Side-chain replacements in a nanobody against a phage FluMu protein

The target is a Mu-like prophage FluMu N-terminal domain-containing protein: MHLIYTTRRRGFEPGRQYRNPRFFAGADKAATSVTVEGHHPDVVAAYEAAGIEVEVIGAEEPRPDDAESDERARRAELMDAIEQTTGKRPGANTKTETLEQRMAEIESSSQAEDGQE

The starting binder is a nanobody: QVQLQESGGGLVQAGGSLRLSCAASEHIPGLYAMGWFRQAPGKEREFVAAISWKGGTKYYADSVKGRFTISRDNAKRTQYLQMSSLKPEDTAVYYCAAQVYEGYPPTPGYYDYWGQGTQVTVSS

Computed backbone of the complex, before any changes:
């Protein structure tokens, strides 16, 4: 028996068995394999513990409501590290990926190797 | 030191197939998962697929569902990505990665080892 855990509201195929992960109450041991659509680690962990084959589709984490505060903290850490190394604090409007690239360049130059010259 | 070596990249026509391989140079104690990420020029690196090492759970990005299949060979310390029905949008450098500590495998921050990448180019 193959089960599909999904929050989709349409596109259901006849003959498939669908479950809503919102109401998950434990692994169904009659299942031989499951598909999990989206980020539902409680479902995945339960079926792994039961020794049942699991596949996750659309697995990239959705951006949570708290992501903004986590990003601010990470940006501050990057800005602090760049400032400590270069003596100059990046502007507050600098994009996060630019800060990451600058930090990677700093780390690369502090570990300089002759292999590519 | 553990090194990851990708192979199997190259140029292929749209609708074609490629199989990527990634081997670890030595045993990784406590290996939790291995995965594939990709980065196209001018874009952010994105998750493609991962496989948990103990349970064999497979994780796929929505953009590759039904087209890509990940698998592993524990004895060879190797993971594989079978790519089918390739599109020009799949053109990117593909990075193999390995995760030692428990964490959600699609999350790149949990990966401790990274390969240098292999180019995949899909012509229209």
């Amino acid at each position: 028996m193959h089960l599909i855990y999904t929050t989709r509201r349409r596109g259901f195929e006849p003959g498939r068995q669908y479950r809503n992960p919102r109401f998950f109450a434990g692994a169904d041991k009659a299942a031989t394999s499951v598909t999990v659509e989206g980020h539902h680690p409680d479902v995945v962990a339960a079926y792994e513990a039961a020794g049942i084959e699991v596949e996750v589709i659309g697995a990239e984490e959705p951006r949570p409501d708290d992501a903004e505060s986590d990003e601010r903290a990470r940006r501050a850490e990057l800005m602090d590290a760049i400032e400590q190394t270069t003596g100059k604090r990046p502007g507050a409007n600098t994009k996060t990926e630019t800060l990451e690239q600058r930090m990677a360049e700093i780390e690369s130059s502090s570990q300089a190797e002759d292999g590519q010259e | 030191q553990v090194q990851l070596q990708e192979s199997g990249g190259g140029l292929v026509q749209a609708g074609g197939s490629l199989r990527l391989s990634c081997a670890a140079s030595e045993h990784i104690p406590g290996l939790y998962a291995m995965g594939w990420f990709r980065q196209a020029p001018g874009k952010e690196r994105e998750f493609v697929a991962a496989i948990s090492w103990k349970g064999g759970t497979k994780y796929y990005a929505d953009s590759v569902k039904g087209r890509f299949t990940i698998s592993r060979d524990n004895a060879k310390r190797t993971q594989y990505l079978q790519m089918s029905s390739l599109k020009p949008e799949d053109t990117a450098v593909y990075y193999c990665a390995a995760q030692v500590y428990e964490g959600y495998p699609p999350t790149p921050g949990y990966y401790d080892y990274w390969g240098q990448g292999t180019q995949v180019t899909v012509s229209s």

Numbering is sequential along each chain, rather than by an antibody scheme. All structures and binding outcomes here are computer predictions, not measurements.

The site comprises a target helix bearing Glu48, a strand from Glu53 to Ile57, and loops bearing His39 and Gly58 to Glu61. The binder's CDR2 and adjoining framework pair with the strand, backbone to backbone, while CDR3 reaches the loops. Each variant is built on the current lead, initially the starting nanobody. Residues are the binder's unless labelled as the target's.

1. Variant p.Gly56Thr/p.Tyr59Trp alters CDR2, where Gly56 grazes target Val54 and Tyr59 rests on target Val56 and Ala59. Predicted affinity falls. Thr56 gains a backbone hydrogen bond to target Val54, but Trp59 keeps only target Val56, perhaps because its larger ring fits poorly.

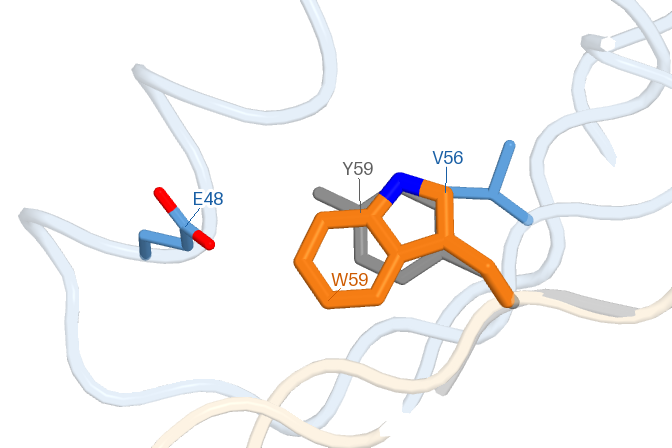
Replacement p.Tyr59Trp near target Glu48 and Val56, with the old side chain gray, the new one orange and target residues blue. Dashes in these pictures mark polar contacts in a single prediction; some don't hold up in repeat predictions, and the text doesn't count them.

2. In p.Ser52Asn/p.Lys58Asp/p.Tyr104Phe, Ser52 originally brushes target Glu48, Lys58 pairs with the strand, and Tyr104 hydrogen-bonds to target His39 and Ala59. Against the current lead, predicted binding ranks far lower. No reliable pose emerges. Adding acid near an acidic strand and removing a bonding hydroxyl are both plausible costs.

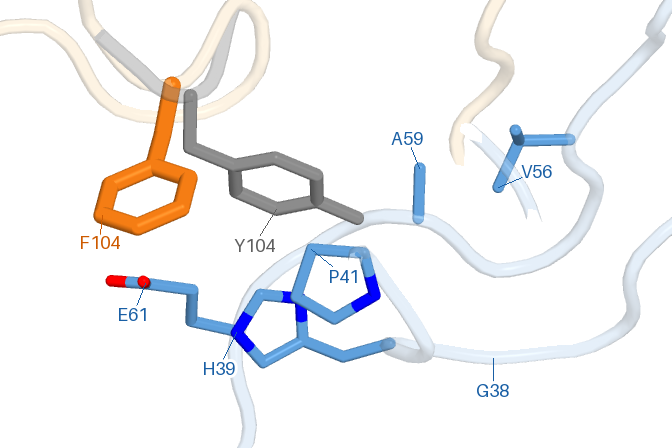
Replacement p.Tyr104Phe near target His39, Ala59 and Glu61.

3. Next, p.Tyr59Arg removes the ring lying on target Val56 and Ala59. It greatly impairs predicted binding, and the complex has no dependable arrangement. A flexible, charged chain probably suits this nonpolar patch poorly.

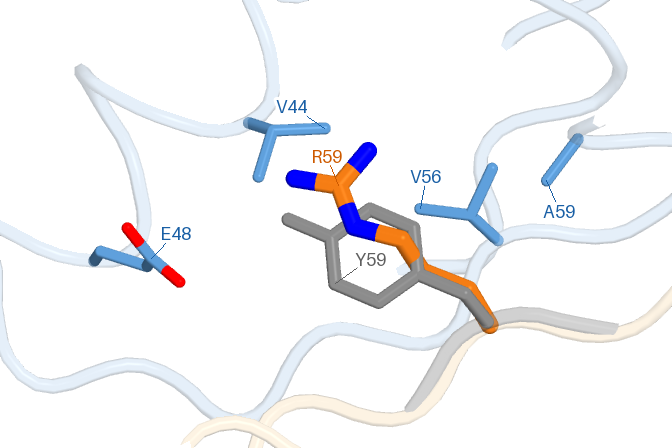
Replacement p.Tyr59Arg near target Val56 and Ala59.

4. Variant p.Tyr59Arg/p.Tyr104Lys repeats that replacement and removes the ring against target His39, Ala59 and Glu61. Modelled affinity drops. The binder docks differently, with Arg59 on target Val56 and Glu60 and Lys104 lacking a steady partner. The new pose may explain why the loss is smaller than with Arg59 alone.

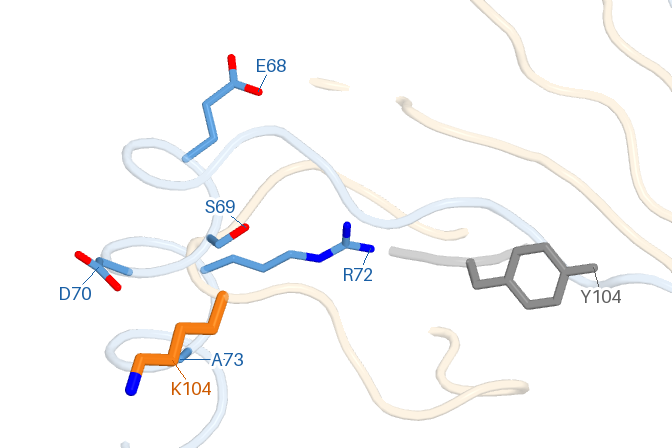
Replacement p.Tyr104Lys, overlaid in the variant's pose, with target Glu68, Ser69 and Asp70.

5. With p.Gly56Leu/p.Tyr59Glu/p.Tyr104Arg, the same tyrosines change, along with the glycine beside target Val54. The variant ranks far below the current lead for predicted binding. Its placement is uncertain, plausibly because charged groups replace both packing rings.

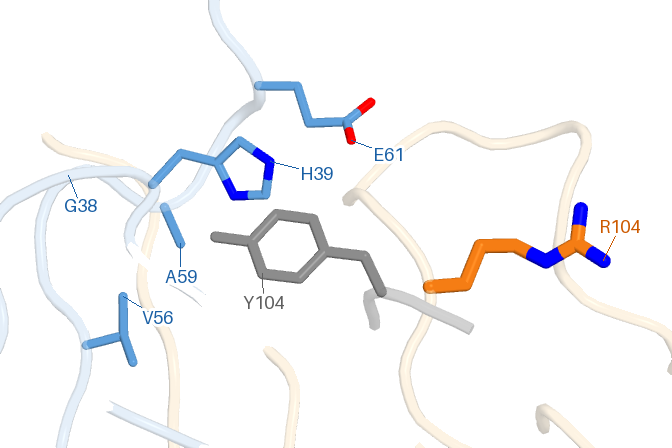
Replacement p.Tyr104Arg near target His39, Ala59 and Glu61.

6. Replacement p.Thr57Glu tests a threonine that hydrogen-bonds to target Glu48 and packs against target Val54. It severely weakens predicted binding, leaving no credible pose. Glutamate probably repels target Glu48 and cannot donate the original hydrogen bond.

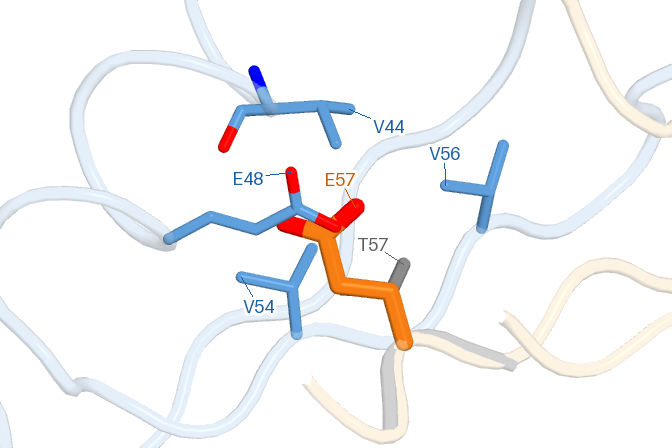
Replacement p.Thr57Glu near target Glu48 and Val54.

7. Replacement p.Ser52Lys changes the CDR2 serine that only just reaches target Glu48. Predicted affinity rises, and this becomes the current lead. Lys52 forms a salt bridge with that glutamate, probably because it supplies both reach and opposite charge. The pose shifts, and Tyr60 loses its packing on target Ile57.

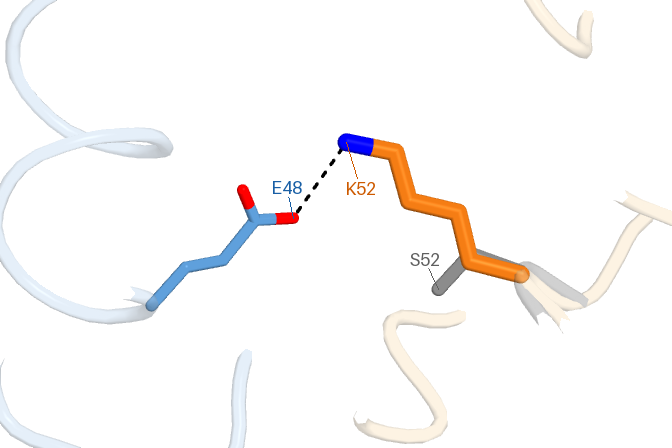
Replacement p.Ser52Lys beside target Glu48.

8. In p.Lys58Phe/p.Gly109Tyr/p.Tyr113Ser, Lys58 initially bonds to the backbone of target Val54 and Val56, Gly109 skims target Ala92, and Tyr113 has no steady partner. Predicted binding ranks far below the current lead's. No trustworthy pose results; lost positive charge or added bulk could be responsible.

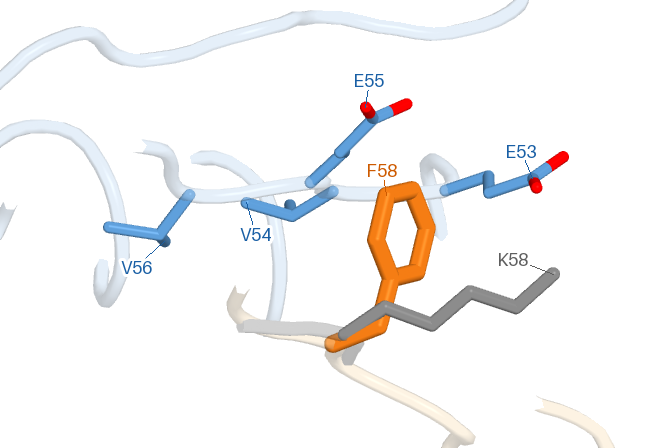
Replacement p.Lys58Phe beside target Glu53 to Val56.

9. Variant p.Lys52Arg/p.Tyr110Phe/p.Tyr113Leu alters the lysine bridging to target Glu48, a CDR3 tyrosine on target Asn93, and the unengaged Tyr113. It sharply reduces computed binding. Arg52 keeps the salt bridge, while Phe110 loses steady contact. A preserved bridge is apparently not enough, though no single replacement can be blamed.

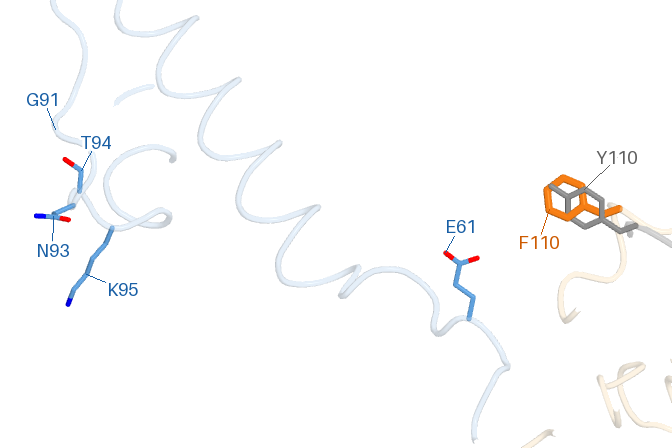
Replacement p.Tyr110Phe with target Glu61 and Asn93.

10. Variant p.Tyr111Thr/p.Tyr113Phe changes CDR3 residues with no lasting target contact. Expected affinity declines. Neither new residue engages the target, so the contacts leave this unexplained; the loop's shape may matter.

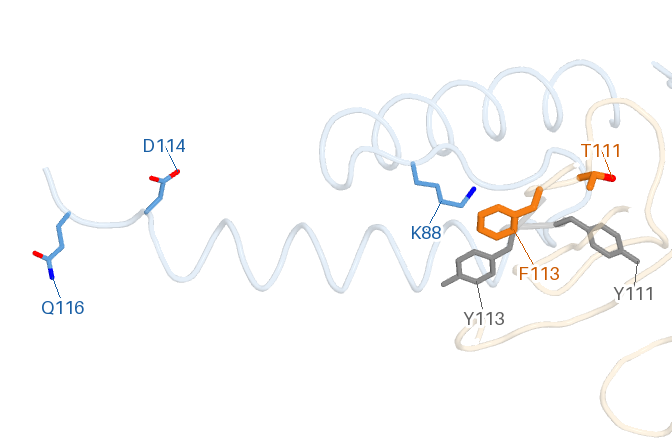
Replacements p.Tyr111Thr/p.Tyr113Phe with target Lys88, Asp114 and Gln116.

11. In p.Tyr59His/p.Pro106Leu, the original tyrosine lies on target Val56 and the CDR3 proline grazes target Ala59 and Glu60. The variant ranks far lower for predicted binding. His59 retains target Val56 and Leu106 packs on target Ala59, so contacts alone do not explain the loss. A smaller ring or looser loop might.

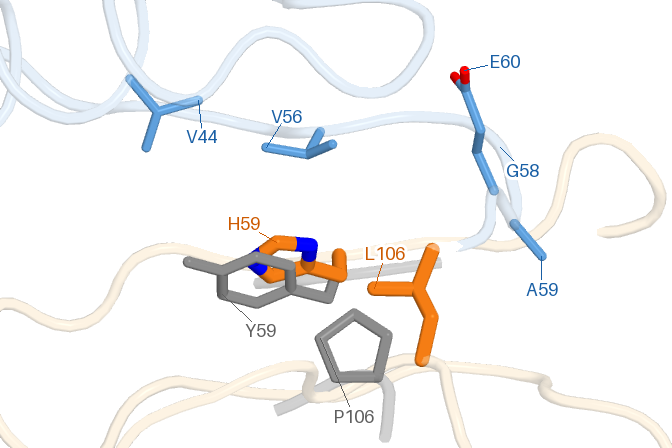
Replacements p.Tyr59His/p.Pro106Leu near target Val56, Ala59 and Glu60.

12. Variant p.Thr57Ile/p.Asp112Asn removes the hydroxyl bonded to target Glu48 and neutralizes an unengaged CDR3 aspartate. It badly impairs modelled binding. Ile57 packs on target Val44, Glu48 and Val54, but that extra packing seems not to repay the lost hydrogen bond.

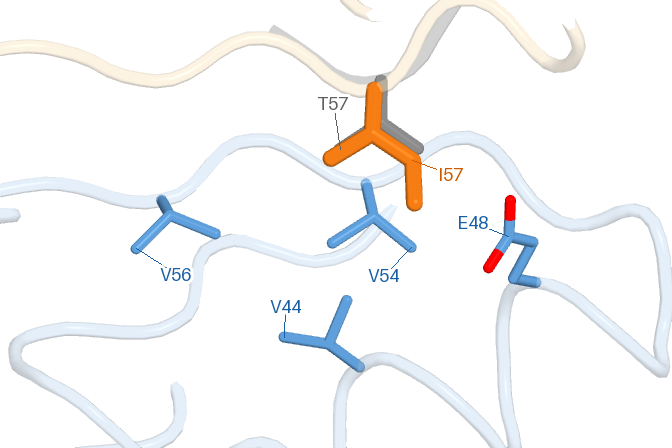
Replacement p.Thr57Ile near target Val44, Glu48 and Val54.

13. Variant p.Thr57Met/p.Gly109Tyr changes the same threonine and the glycine skimming target Ala92. Predicted affinity falls steeply, with no reliable pose. Methionine also lacks the hydroxyl, although Tyr109 may share the responsibility.

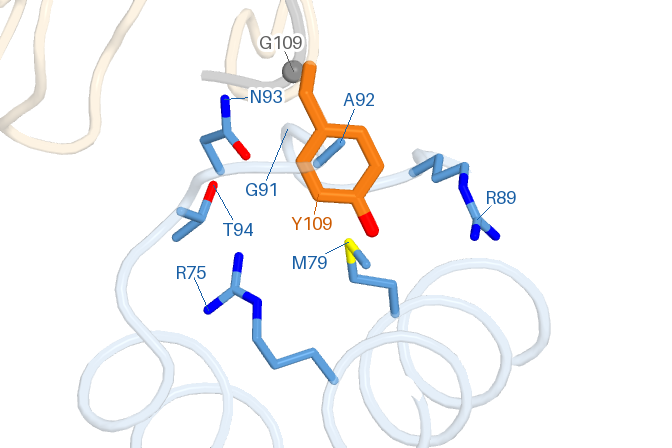
Replacement p.Gly109Tyr near target Arg89, Ala92 and Asn93.

14. Replacement p.Gly109Leu enlarges that lightly contacting glycine alone. It ranks about level with the current lead for predicted binding and is not retained. Leu109 meets target Ser69 and Tyr110 meets target Arg72, suggesting that this part of CDR3 can exchange partners with little benefit.

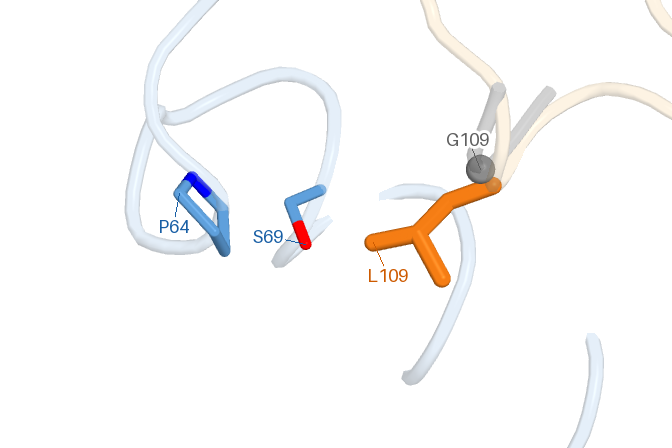
Replacement p.Gly109Leu with target Pro64 and Ser69.

15. Variant p.Tyr32Asn/p.Pro106Tyr changes an unengaged CDR1 tyrosine and the proline near target Ala59 and Glu60. It improves predicted binding and becomes the current lead. Tyr106 hydrogen-bonds to target His39 and packs on target His39, Ala59 and Glu60, while Tyr104 gains target Pro41 and Tyr60 regains target Ile57. The new ring is the likelier cause, but Asn32, though it makes no steady contact, may contribute.

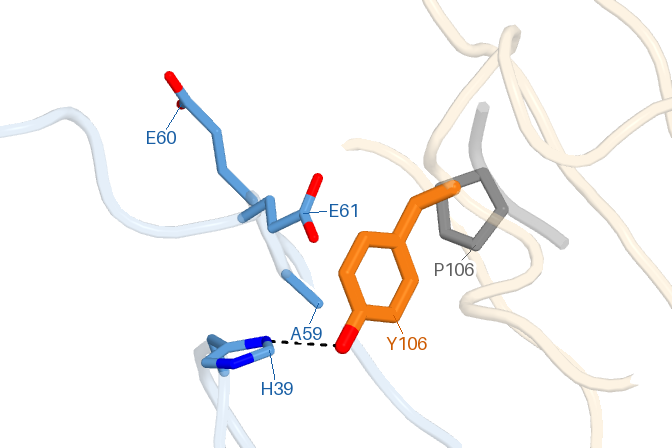
Replacement p.Pro106Tyr near target His39, Ala59 and Glu60.

16. Replacement p.Tyr106Phe removes only the hydroxyl bonded to target His39. Predicted affinity drops sharply. Phe106 keeps target Ala59 and Glu60 but leaves the histidine; Tyr104 loses target Pro41, and Thr107 its hydrogen bond to target Glu61. The hydroxyl appears to position the surrounding loop.

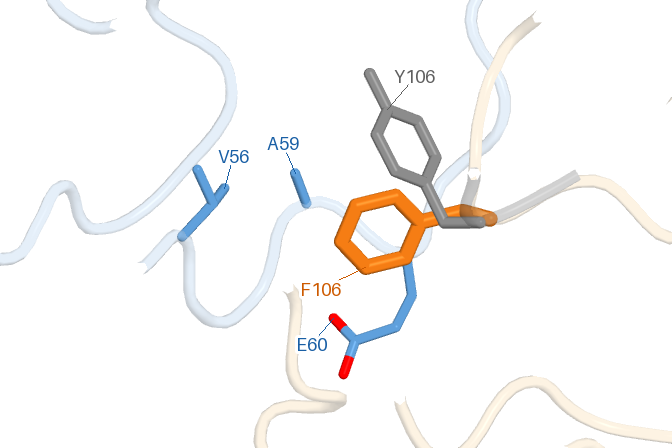
Replacement p.Tyr106Phe near target Ala59 and Glu60.

17. Variant p.Lys58Arg/p.Gln99Leu/p.Asp112Asn changes the strand-pairing lysine and CDR3 residues without steady partners. It ranks above the current lead for predicted binding and is kept. Arg58 preserves the backbone pairing and adds a salt bridge to target Glu53, while Tyr110 gains packing on target Glu61. The bridge is a plausible cause, although Leu99 and Asn112, still unengaged, could act indirectly.

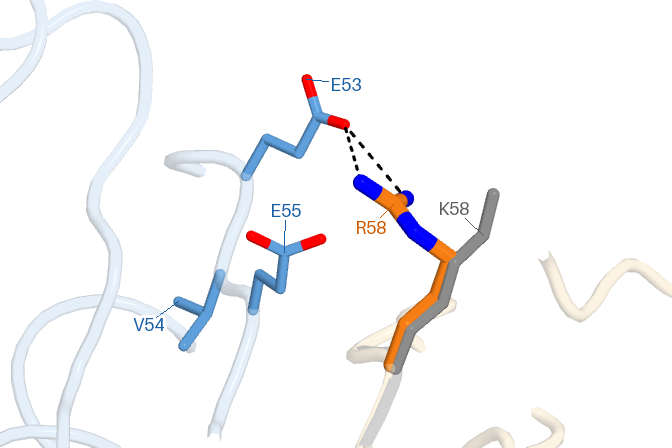
Replacement p.Lys58Arg beside target Glu53, Val54 and Glu55.

The best design carries p.Tyr32Asn/p.Ser52Lys/p.Lys58Arg/p.Gln99Leu/p.Pro106Tyr/p.Asp112Asn. Its interface is confidently modelled, and its predicted binding far exceeds that of the start.

Its sequence is: QVQLQESGGGLVQAGGSLRLSCAASEHIPGLNAMGWFRQAPGKEREFVAAIKWKGGTRYYADSVKGRFTISRDNAKRTQYLQMSSLKPEDTAVYYCAALVYEGYPYTPGYYNYWGQGTQVTVSS

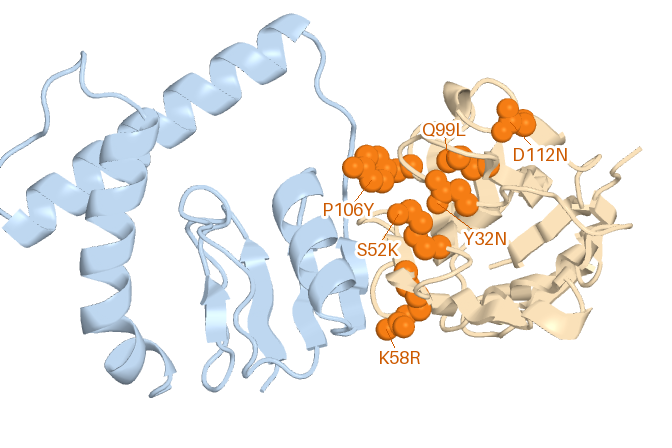
The final complex, with the target pale blue, the binder pale orange and side chains differing from the start as orange spheres.

The predictions favor a binder that pairs with the target's Val54 to Gly58 backbone through positions 58 and 60, then matches the surrounding acids. That means lysine at 52 and threonine's hydroxyl at 57 for target Glu48, and probably arginine at 58 for target Glu53. Tyr59 covers target Val56, while Tyr60 packs on target Glu55 and Ile57.

In CDR3, the predictions favor Tyr104 against target His39 and Pro41, a tyrosine at 106 with its hydroxyl reaching target His39, and hydrogen-bond donors at 107 and 110 for target Glu61. They disfavor acid at 57 and loss of the hydroxyl at 106. Every variant that replaces Thr57, Tyr59 or Tyr104 is predicted to bind less well, though most carry other replacements too. Positive charge seems useful where it meets a target carboxylate, and unhelpful where it displaces a packing ring.